Designing a Minibinder Against a DUF4252 Domain-Containing Protein

Our target is a DUF4252 domain-containing protein from Bacteroidota, and the sequence we use may be only one domain of it.

Target sequence: MRLVSVIILIGFFATSQGQLYVLKDHRPDSNEHYQQLFDSLPEMCDSFYITFLKKDLGGMKKFVPQVKYLRATFDTMSIEYREDQVIYRQQMILRNLQKDYRKILKNSEKSKLKLKRIERGKTQYNFGKDDDNNRYCYVTVNCKRRKHQYELKYLAILLNGSWFVGDELNFKEIVK

The binder is a minibinder of 77 residues, a small bundle of four helices.

Starting binder sequence: MEELRREFRQRLLAAYFDGDVSFEDVIADLEEELAKATDPERREILEMALEETKRSSKFFSTPLGRFLARARRRARQ

Structure prediction before any mutation:
């Protein structure tokens, strides 16, 4: 039996007293208006494309959910985190988006591609829903630079009426 | 059983997001324990835990689940 699985099982079978560690309400006071909320997918995608071209790593934070949205989502899953744990999870989401973006920036340097010179083409939207009716969209932005064709791709996720860049951020040259 | 199911899910997901377990490892451990267990009450609890773990593994294969997994601490192994 692996140590980590033993820890889970021991803690689970010792729950005869029902000791659940519940984070008390210590949310940031609601400055909900301070995050730019995108209720329109095309507007989110347009704003994201501008940020993508600027090499603005810090600007990625506008496109991930703030603590309020994550808490609501974790509550739906019956996960009860302390405020500091939710803040930490939000930071991890941001850092992971930034990591994907850094890979793109590094690859563009290796290929000597100047992202600011990329010409935007059409954007394709491929919508879906998961089992809980949460909406998502696979976004593809066709791009070009001189003779070269590219695709900027990512998953967009609708949470509580707002669109965020969720997952699978990548940028690839399309070989004809 | 419902309260136990909720408590197990909370511990499982906390460990998952902390990077301490994978769902595959927990499933393997629970199947090993089920193979050894003879007490009917213990077997019922282990079967519930296995069901919950498989359900979580399926959820985190969805687009929303994959997005939330970006909040996961990167596991060392």
């Amino acid at each position: 039996m692996r140590l980590v699985s033993v820890i889970i099982l021991i803690g689970f079978f010792a729950t005869s007293q029902g000791q659940l560690y519940v984070l008390k309400d210590h949310r940031p006071d609601s400055n909900e208006h301070y995050q730019q909320l995108f209720d329109s997918l095309p507007e989110m995608c347009d704003s994201f494309y501008i940020t993508f071209l600027k090499k603005d790593l810090g600007g990625m934070k506008k496109f991930v959910p703030q603590v309020k949205y994550l808490r609501a989502t974790f509550d739906t899953m019956s996960i009860e985190y302390r405020e500091d744990q939710v803040i930490y999870r939000q930071q991890m989401i941001l850092r992971n988006l930034q990591k994907d973006y850094r890979k793109i920036l590094k690859n563009s340097e290796k290929s000597k591609l100047k992202l600011k010179r990329i010409e935007r083409g059409k954007t394709q939207y491929n919508f879906g829903k998961d089992d809980d009716n949460n909406r998502y969209c696979y976004v593809t932005v066709n791009c070009k630079r001189r003779k070269h064709q590219y695709e900027l791709k990512y998953l967009a996720i609708l949470l509580n009426g707002s669109w965020f860049v969720g997952d699978e951020l990548n940028f690839k040259e399309i070989v004809k | 059983m419902e309260e136990l199911r909720r408590e197990f899910r909370q511990r499982l997901l906390a460990a998952y997001f902390d990077g301490d377990v994978s769902f595959e490892d927990v499933i393997a451990d629970l199947e090993e324990e089920l193979a050894k267990a003879t007490d009917p009450e213990r077997r019922e609890i282990l079967e519930m835990a296995l069901e919950e773990t498989k359900r979580s593994s399926k959820f985190f294969s969805t687009p929303l689940g994959r997005f939330l997994a970006r909040a996961r601490r990167r596991a060392r192994q």

The structures and the binding outcomes in these notes are all computed, not measured.

The site combines helices, strands and loops of the target. Its helices offer greasy and aromatic residues such as F74, Y88 and I93 beside basic R89 and K99. Its strands add Y136, L155 and I157, with acidic D130 and D167 nearby, and a loop runs through M77, S78, I79 and E80. In the starting model, binder helix 4 does much of the work: F67 sits among target P65, I93, I157 and G166, while R70 pairs with target D100 and D167. Helix 1 reaches target I79 through L13 and target F74 through F17. Other binder residues lie against the target's first twenty or so residues.

Each round makes one or more substitutions in the working design, the best version so far. As you read, try to guess each outcome before it is given.

Round one makes two substitutions, E to M at position 7 and R to A at position 74. In helix 1, E7 lies against target L20; in helix 4, R74 sits close to target K99, positive beside positive. For this double variant, we'd expect binding to be about on par with the working design's, which stays as it is. M7 only grazes target T15, and A74 has no lasting contact. Removing a like-charge pair might be expected to help, but with two substitutions together we can't tell whether it does.

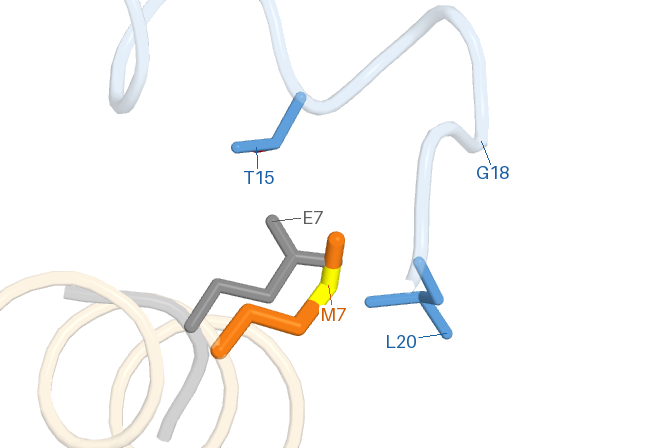
E to M at position 7, old side chain gray and new one orange, with target residues T15, G18 and L20 in blue. The close-ups each come from a single predicted structure, whose polar contacts are dashed; the text follows the consensus of the predictions, so the two can differ.

Round two substitutes L to I at position 64 and R to Y at position 73, both in helix 4. L64 touches target N134, and R73 lightly brushes target Y88 and M92. Relative to the working design, the pair makes the predicted interaction with the target stronger, so both are carried forward. I64 now reaches target N134, Y136 and I157, while Y73 finds no lasting partner. The broader nonpolar contact at 64 is a plausible source of the gain, though the two substitutions are not separated.

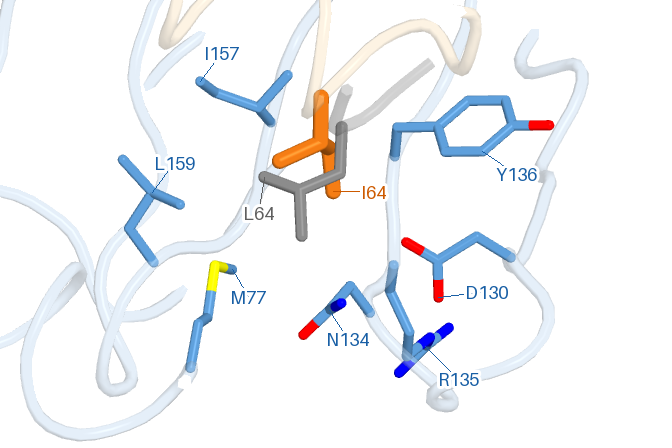
L to I at position 64, with target residues including N134, Y136 and I157.

Round three is a single substitution in helix 4, F to W at position 67. F67 already nestles among target P65, I93, I157 and G166. Basically, this change pushes predicted binding upward, and W67 joins the working design. W67 keeps all four neighbors, adds target L159 and D167, and hydrogen-bonds to the backbone of target G166. The likely reason is that tryptophan is a larger aromatic that can also hydrogen-bond, which phenylalanine's side chain cannot.

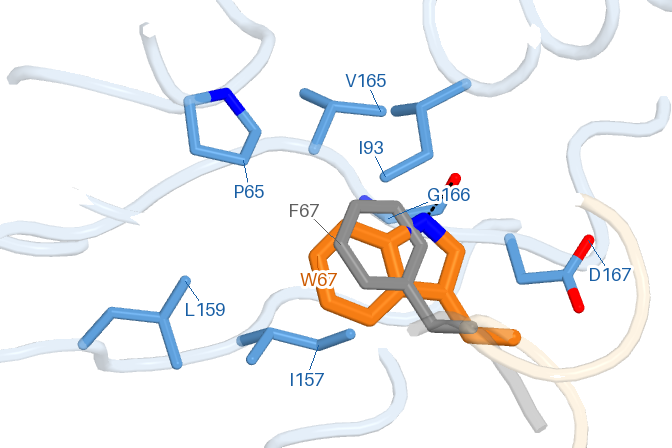
F to W at position 67, with target residues including P65, I93, I157, L159, G166 and D167.

Round four substitutes L to G at position 13 and D to Y at position 18. L13, in helix 1, covers target I79; D18, in the loop that follows, forms a salt bridge with target R89. If both are made, the binder is predicted to bind the target worse, so neither is kept. G13 barely meets I79, and Y18 hydrogen-bonds to target Q85 instead. The whole binder also shifts, and Y16 comes to rest on target M77 and I79. Lost nonpolar cover and a lost charge pair could both contribute.

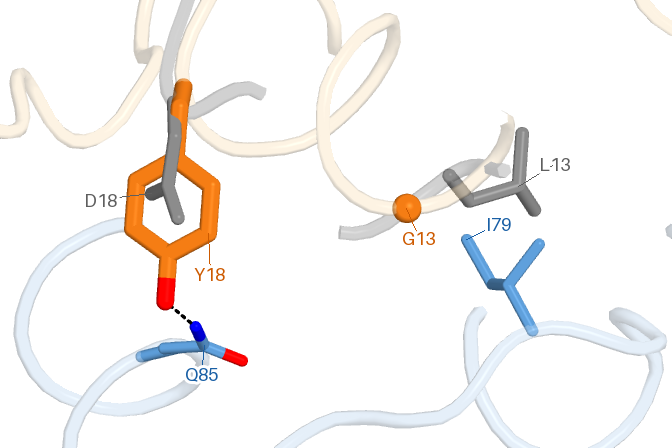
L to G at position 13 and D to Y at position 18, the old binder laid onto the new pose, with target residues I79 and Q85.

Round five makes three substitutions: Y to V at position 16 in helix 1, K to R at position 36 in helix 2, and R to A at position 72 in helix 4. None of the three old residues has a lasting target contact. According to the structural model, the trio greatly decreases binding to the target, and the working design stands. V16 and R36 still touch nothing, and A72 only skims target R89. Elsewhere, R9 loses its hydrogen bond to target S78 and D18 its salt bridge with R89. These changes don't fully explain so large a drop.

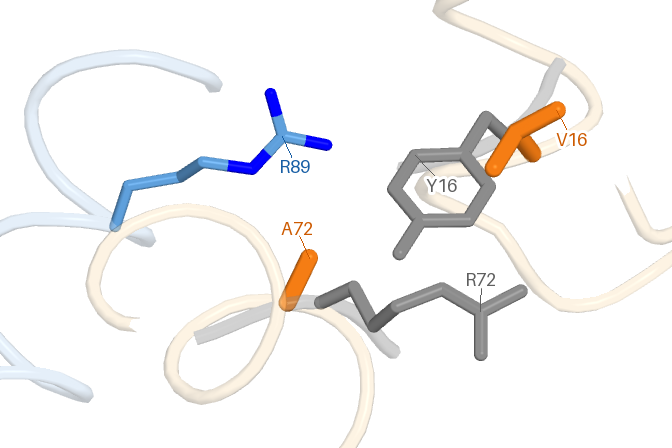
R to A at position 72 and Y to V at position 16, with target residue R89.

Round six substitutes K to R at position 58, in helix 3, where K58 forms a salt bridge with target D131. For this variant, we'd expect binding to be roughly on par with the working design's, and K58 stays. R58 makes no lasting contact, so the salt bridge is gone. The positive charge remains, however, which may be why the prediction changes so little.

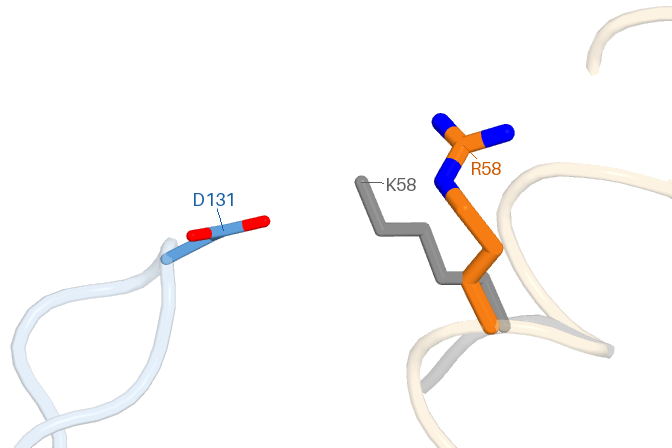
K to R at position 58, with target residue D131.

Round seven tests R to A at position 72 alone. As before, R72 touches nothing on the target for long. Relative to the working design, the substitution makes the predicted interaction weaker, so R72 stays. A72 grazes target R89, while nearby R70 loses its salt bridge with target D100 and its backbone hydrogen bond to target N96. The harm may therefore be indirect, passing through R70.

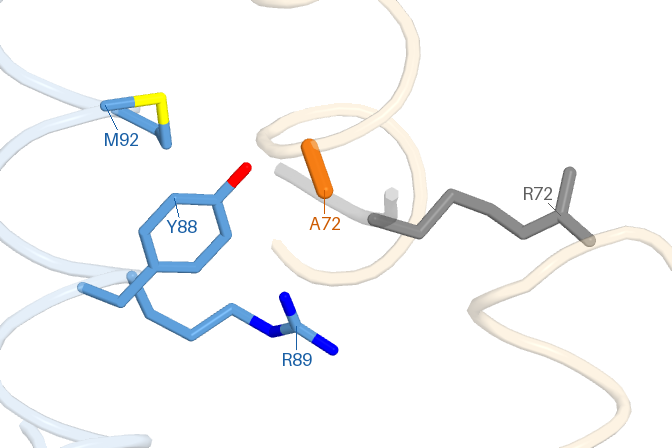
R to A at position 72, with target residues Y88, R89 and M92.

Round eight substitutes F to M at position 8 and F to V at position 17, both in helix 1. F8 rests on target F12; F17 lies against target I79 and R89, with a backbone hydrogen bond to R89. Basically, the pair pushes predicted binding downward, and both phenylalanines remain. M8 still covers F12 and adds target F13, but V17 touches nothing lasting. The smaller side chain at 17 is the likelier problem, though the pair is not split.

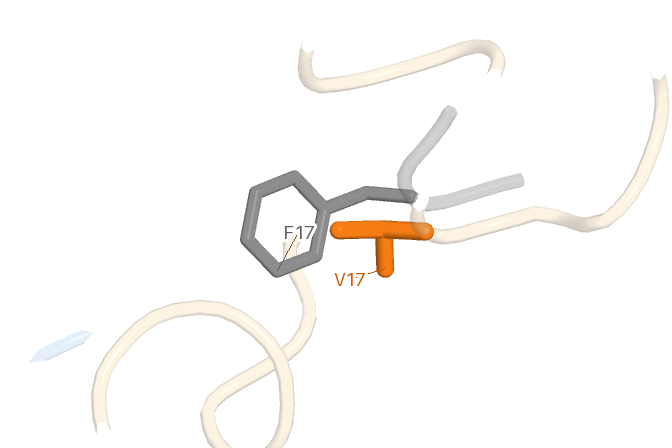
F to V at position 17, the old binder laid onto the new pose, with no target residue close enough to be drawn.

Round nine substitutes E to N at position 7 and R to K at position 11. E7 brushes target F12 and T15, and R11 lies along F12. If both are made, the binder is expected to bind the target about equally well, and the working design is unchanged. Neither N7 nor K11 keeps a lasting contact, which suggests that this edge of helix 1 contributes little.

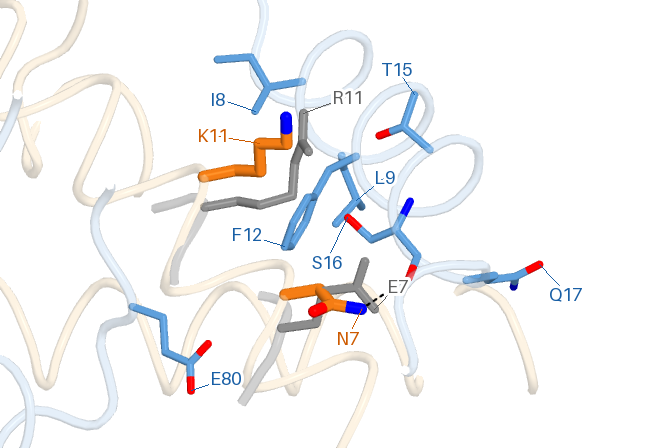
R to K at position 11 and E to N at position 7, with target residues including F12 and T15.

Round ten substitutes R to H at position 11 and I to W at position 45. R11 lies on target F12; I45, in helix 3, rests on target F13. According to the structural model, the pair leaves binding to the target more or less unaffected, and neither is adopted. H11 only skims target I10 and G11, W45 moves onto target I8 and F12, and the binder shifts. Even a large new aromatic brings no clear gain here.

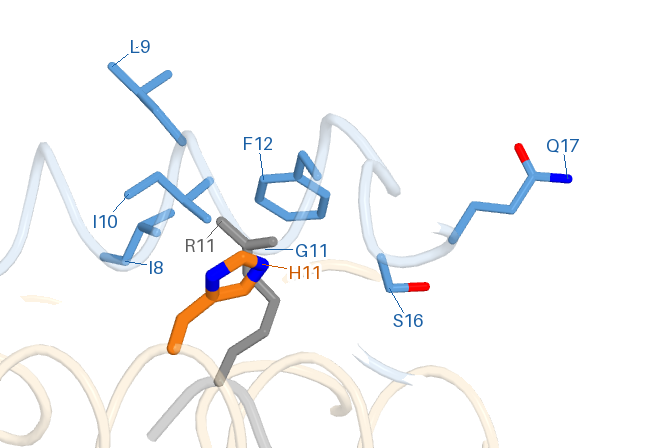
R to H at position 11, with target residues including I10, G11 and F12.

Round eleven returns to L to G at position 13, this time alone. L13 covers target I79. For this variant, we'd expect binding to be weaker than the working design's, so L13 stays. G13 barely meets target I79 and E80, the pose moves, and R9 loses its hydrogen bond to target S78. Glycine has no side chain to replace leucine's nonpolar cover, a likely part of the cost.

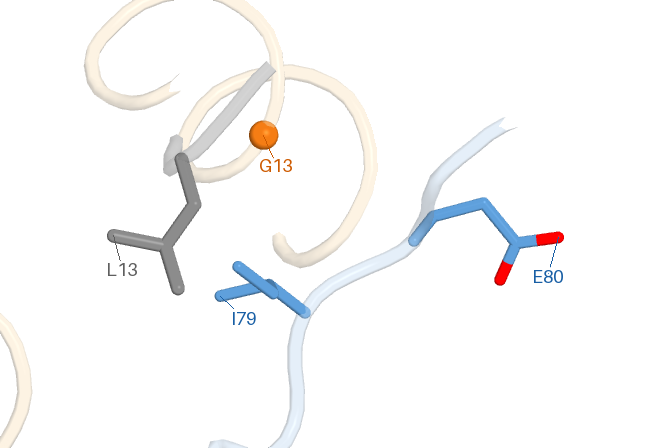
L to G at position 13, the old binder laid onto the new pose, with target residues I79 and E80.

Round twelve combines L to G at position 13, Y to V at position 16 and S to T at position 56. L13 covers target I79, while Y16 and S56, the latter in helix 3, have no lasting contact. Relative to the working design, the trio makes the predicted interaction much stronger, and all three are carried forward. In the shifted pose, V16 packs against target F74 and I79 and makes a backbone hydrogen bond to target R89. L12 and R9 also reach I79, R9 pairs backbone to backbone with target E80, and T56 grazes target M77. Perhaps the smaller residues at 13 and 16 let helix 1 settle differently, but no variant isolates the cause.

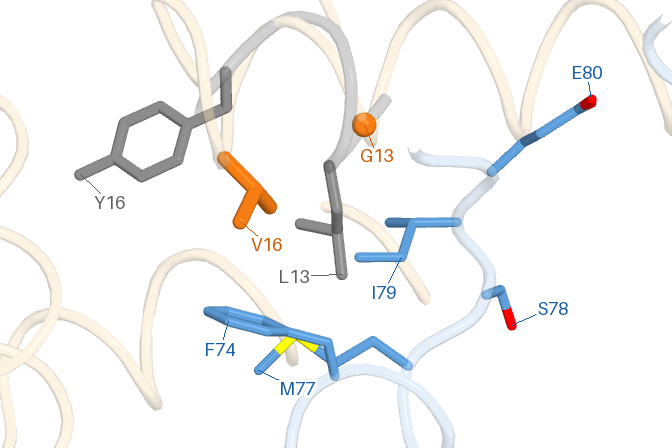
Y to V at position 16 and L to G at position 13, with target residues F74, M77, S78, I79 and E80.

Round thirteen substitutes D to Y at position 18 and K to R at position 58. In the new pose D18 has no lasting contact, while K58 pairs with target D131. Basically, the two together push predicted binding nowhere much, and the working design stands. Y18 gains a hydrogen bond to target Q85, and R58 only brushes D131. A gained polar contact and a weakened charge pair may roughly cancel.

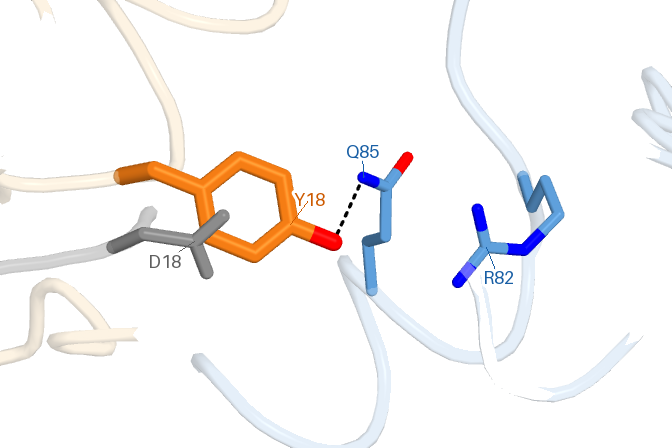
D to Y at position 18, with target residues R82 and Q85.

Round fourteen substitutes D to Y at position 18, R to E at position 42 and A to P at position 75. D18 and R42 touch nothing lasting; A75, near the end of helix 4, rests on target Y88. If all three are made, the binder is predicted to bind the target far worse, and none is kept. Y18 stays unpaired, E42 grazes target M1 and P75 grazes target Q17. The pose shifts, and R9 and L12 leave I79. Proline fits poorly within helices, so it is a suspect, but not a proven one.

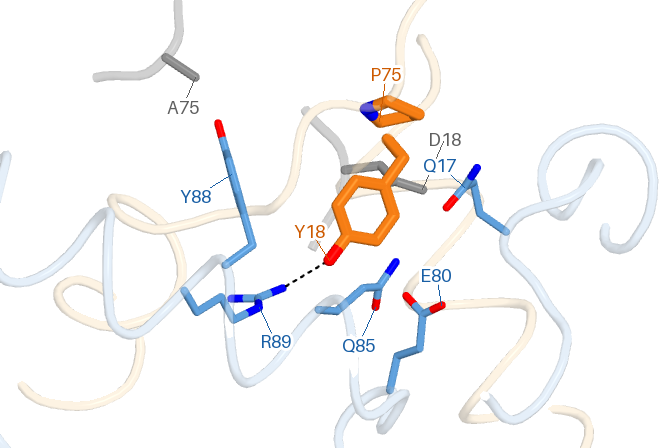
D to Y at position 18 and A to P at position 75, with target residues Q17, E80, Q85, Y88 and R89.

Round fifteen substitutes E to A at position 51, in helix 3, where E51 has no lasting target contact. According to the structural model, this leaves binding to the target about unchanged, and E51 stays. A51 touches nothing either, which fits a position away from the interface.

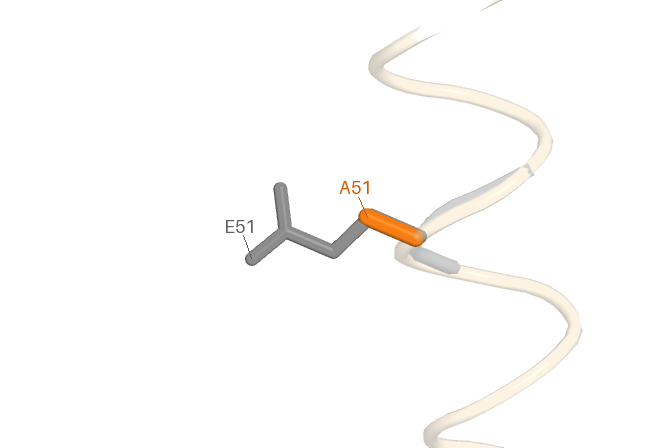
E to A at position 51, the old binder laid onto the new pose, with no target residue close enough to be drawn.

Round sixteen substitutes V to I at position 16 and E to Q at position 33. V16 packs on target F74 and I79, with its backbone hydrogen-bonded to R89; E33, in helix 2, touches nothing lasting. For this double variant, we'd expect binding to be far weaker than the working design's, which is retained. I16 has no lasting contact, L12 leaves I79 and F17 leaves F74. The slightly bulkier isoleucine may not fit, though E33 changes too.

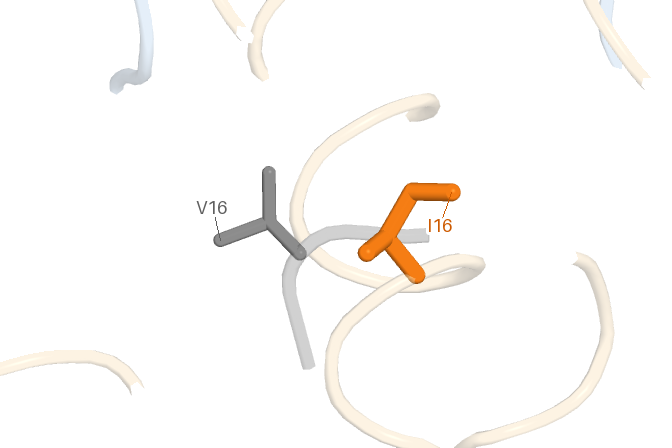
V to I at position 16, the old binder laid onto the new pose, with no target residue close enough to be drawn.

Round seventeen substitutes R to T at position 6 and G to Q at position 13. R6 brushes target E80, and G13 brushes I79 and E80. Relative to the working design, the pair makes the predicted interaction weaker, so both old residues stay. Q13 hydrogen-bonds to target Q85, but T6 touches nothing and R9 loses S78, I79 and E80. One new polar contact apparently doesn't repay those losses.

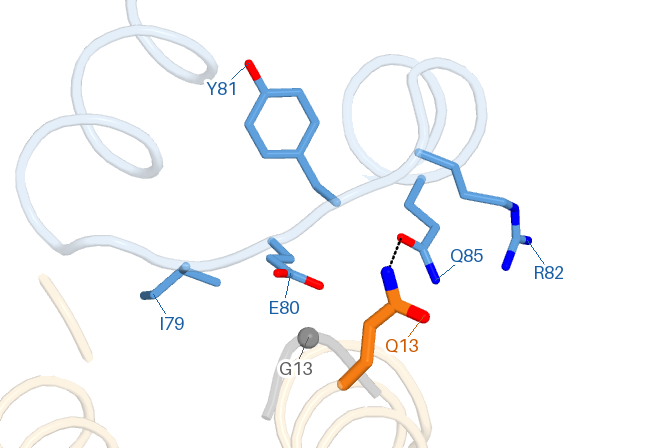
G to Q at position 13, with target residues I79, E80, Y81, R82 and Q85.

Round eighteen substitutes A to E at position 14, in helix 1, where A14 has no lasting target contact. Basically, this pushes predicted binding sharply downward, and A14 stays. E14 makes no lasting contact itself, yet the pose shifts, and R9 and Q10 lose their hold around I79 and E80. A larger, charged side chain may simply not suit this spot.

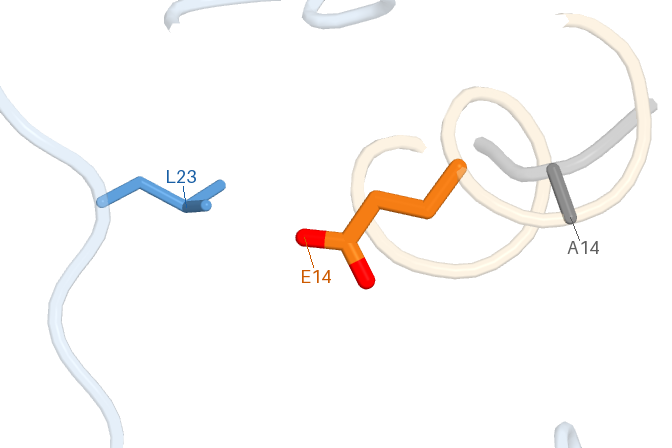
A to E at position 14, the old binder laid onto the new pose, with target residue L23.

The best design overall is therefore the one from round twelve, carrying G13, V16, T56, I64, W67 and Y73. It is predicted to bind much more strongly than the starting design.

Final binder sequence: MEELRREFRQRLGAAVFDGDVSFEDVIADLEEELAKATDPERREILEMALEETKRTSKFFSTPIGRWLARARYRARQ

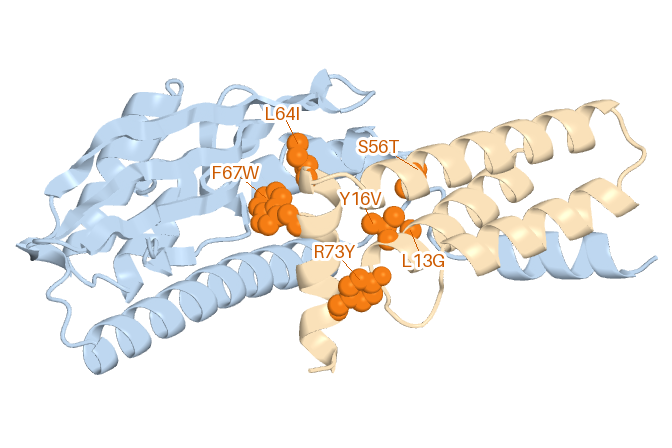
The whole final complex, target pale blue and binder pale orange, with the side chains that differ from the start shown as orange spheres.

What does this target want from a binder? The predictions favor a broad aromatic at position 67, with tryptophan over phenylalanine the clearest single lesson. Beside it, nonpolar I64 and P63 suit the target's Y136 and I157 or L155, and R70 suits acidic D167.

In helix 1, the favored arrangement has V16 and L12 on target I79, F17 among target F74, Y81 and Q85, and R9 along S78 to E80. Keep 13 and 16 small together: glycine at 13 is predicted to hurt while Y16 remains, and valine at 16 appears in a much weaker trio while L13 remains. Keep alanine at 14, and be wary of isoleucine at 16, glutamine at 13 and valine at 17, although those three were tested only alongside other changes.

Keep R72 even though it touches little, and avoid proline at 75 until it is tested alone. Positions 7, 11 and 51 look tolerant in the predictions, as does arginine for lysine at 58. The broader lesson is that a residue without a target contact can still matter, because changing it may move the whole binder.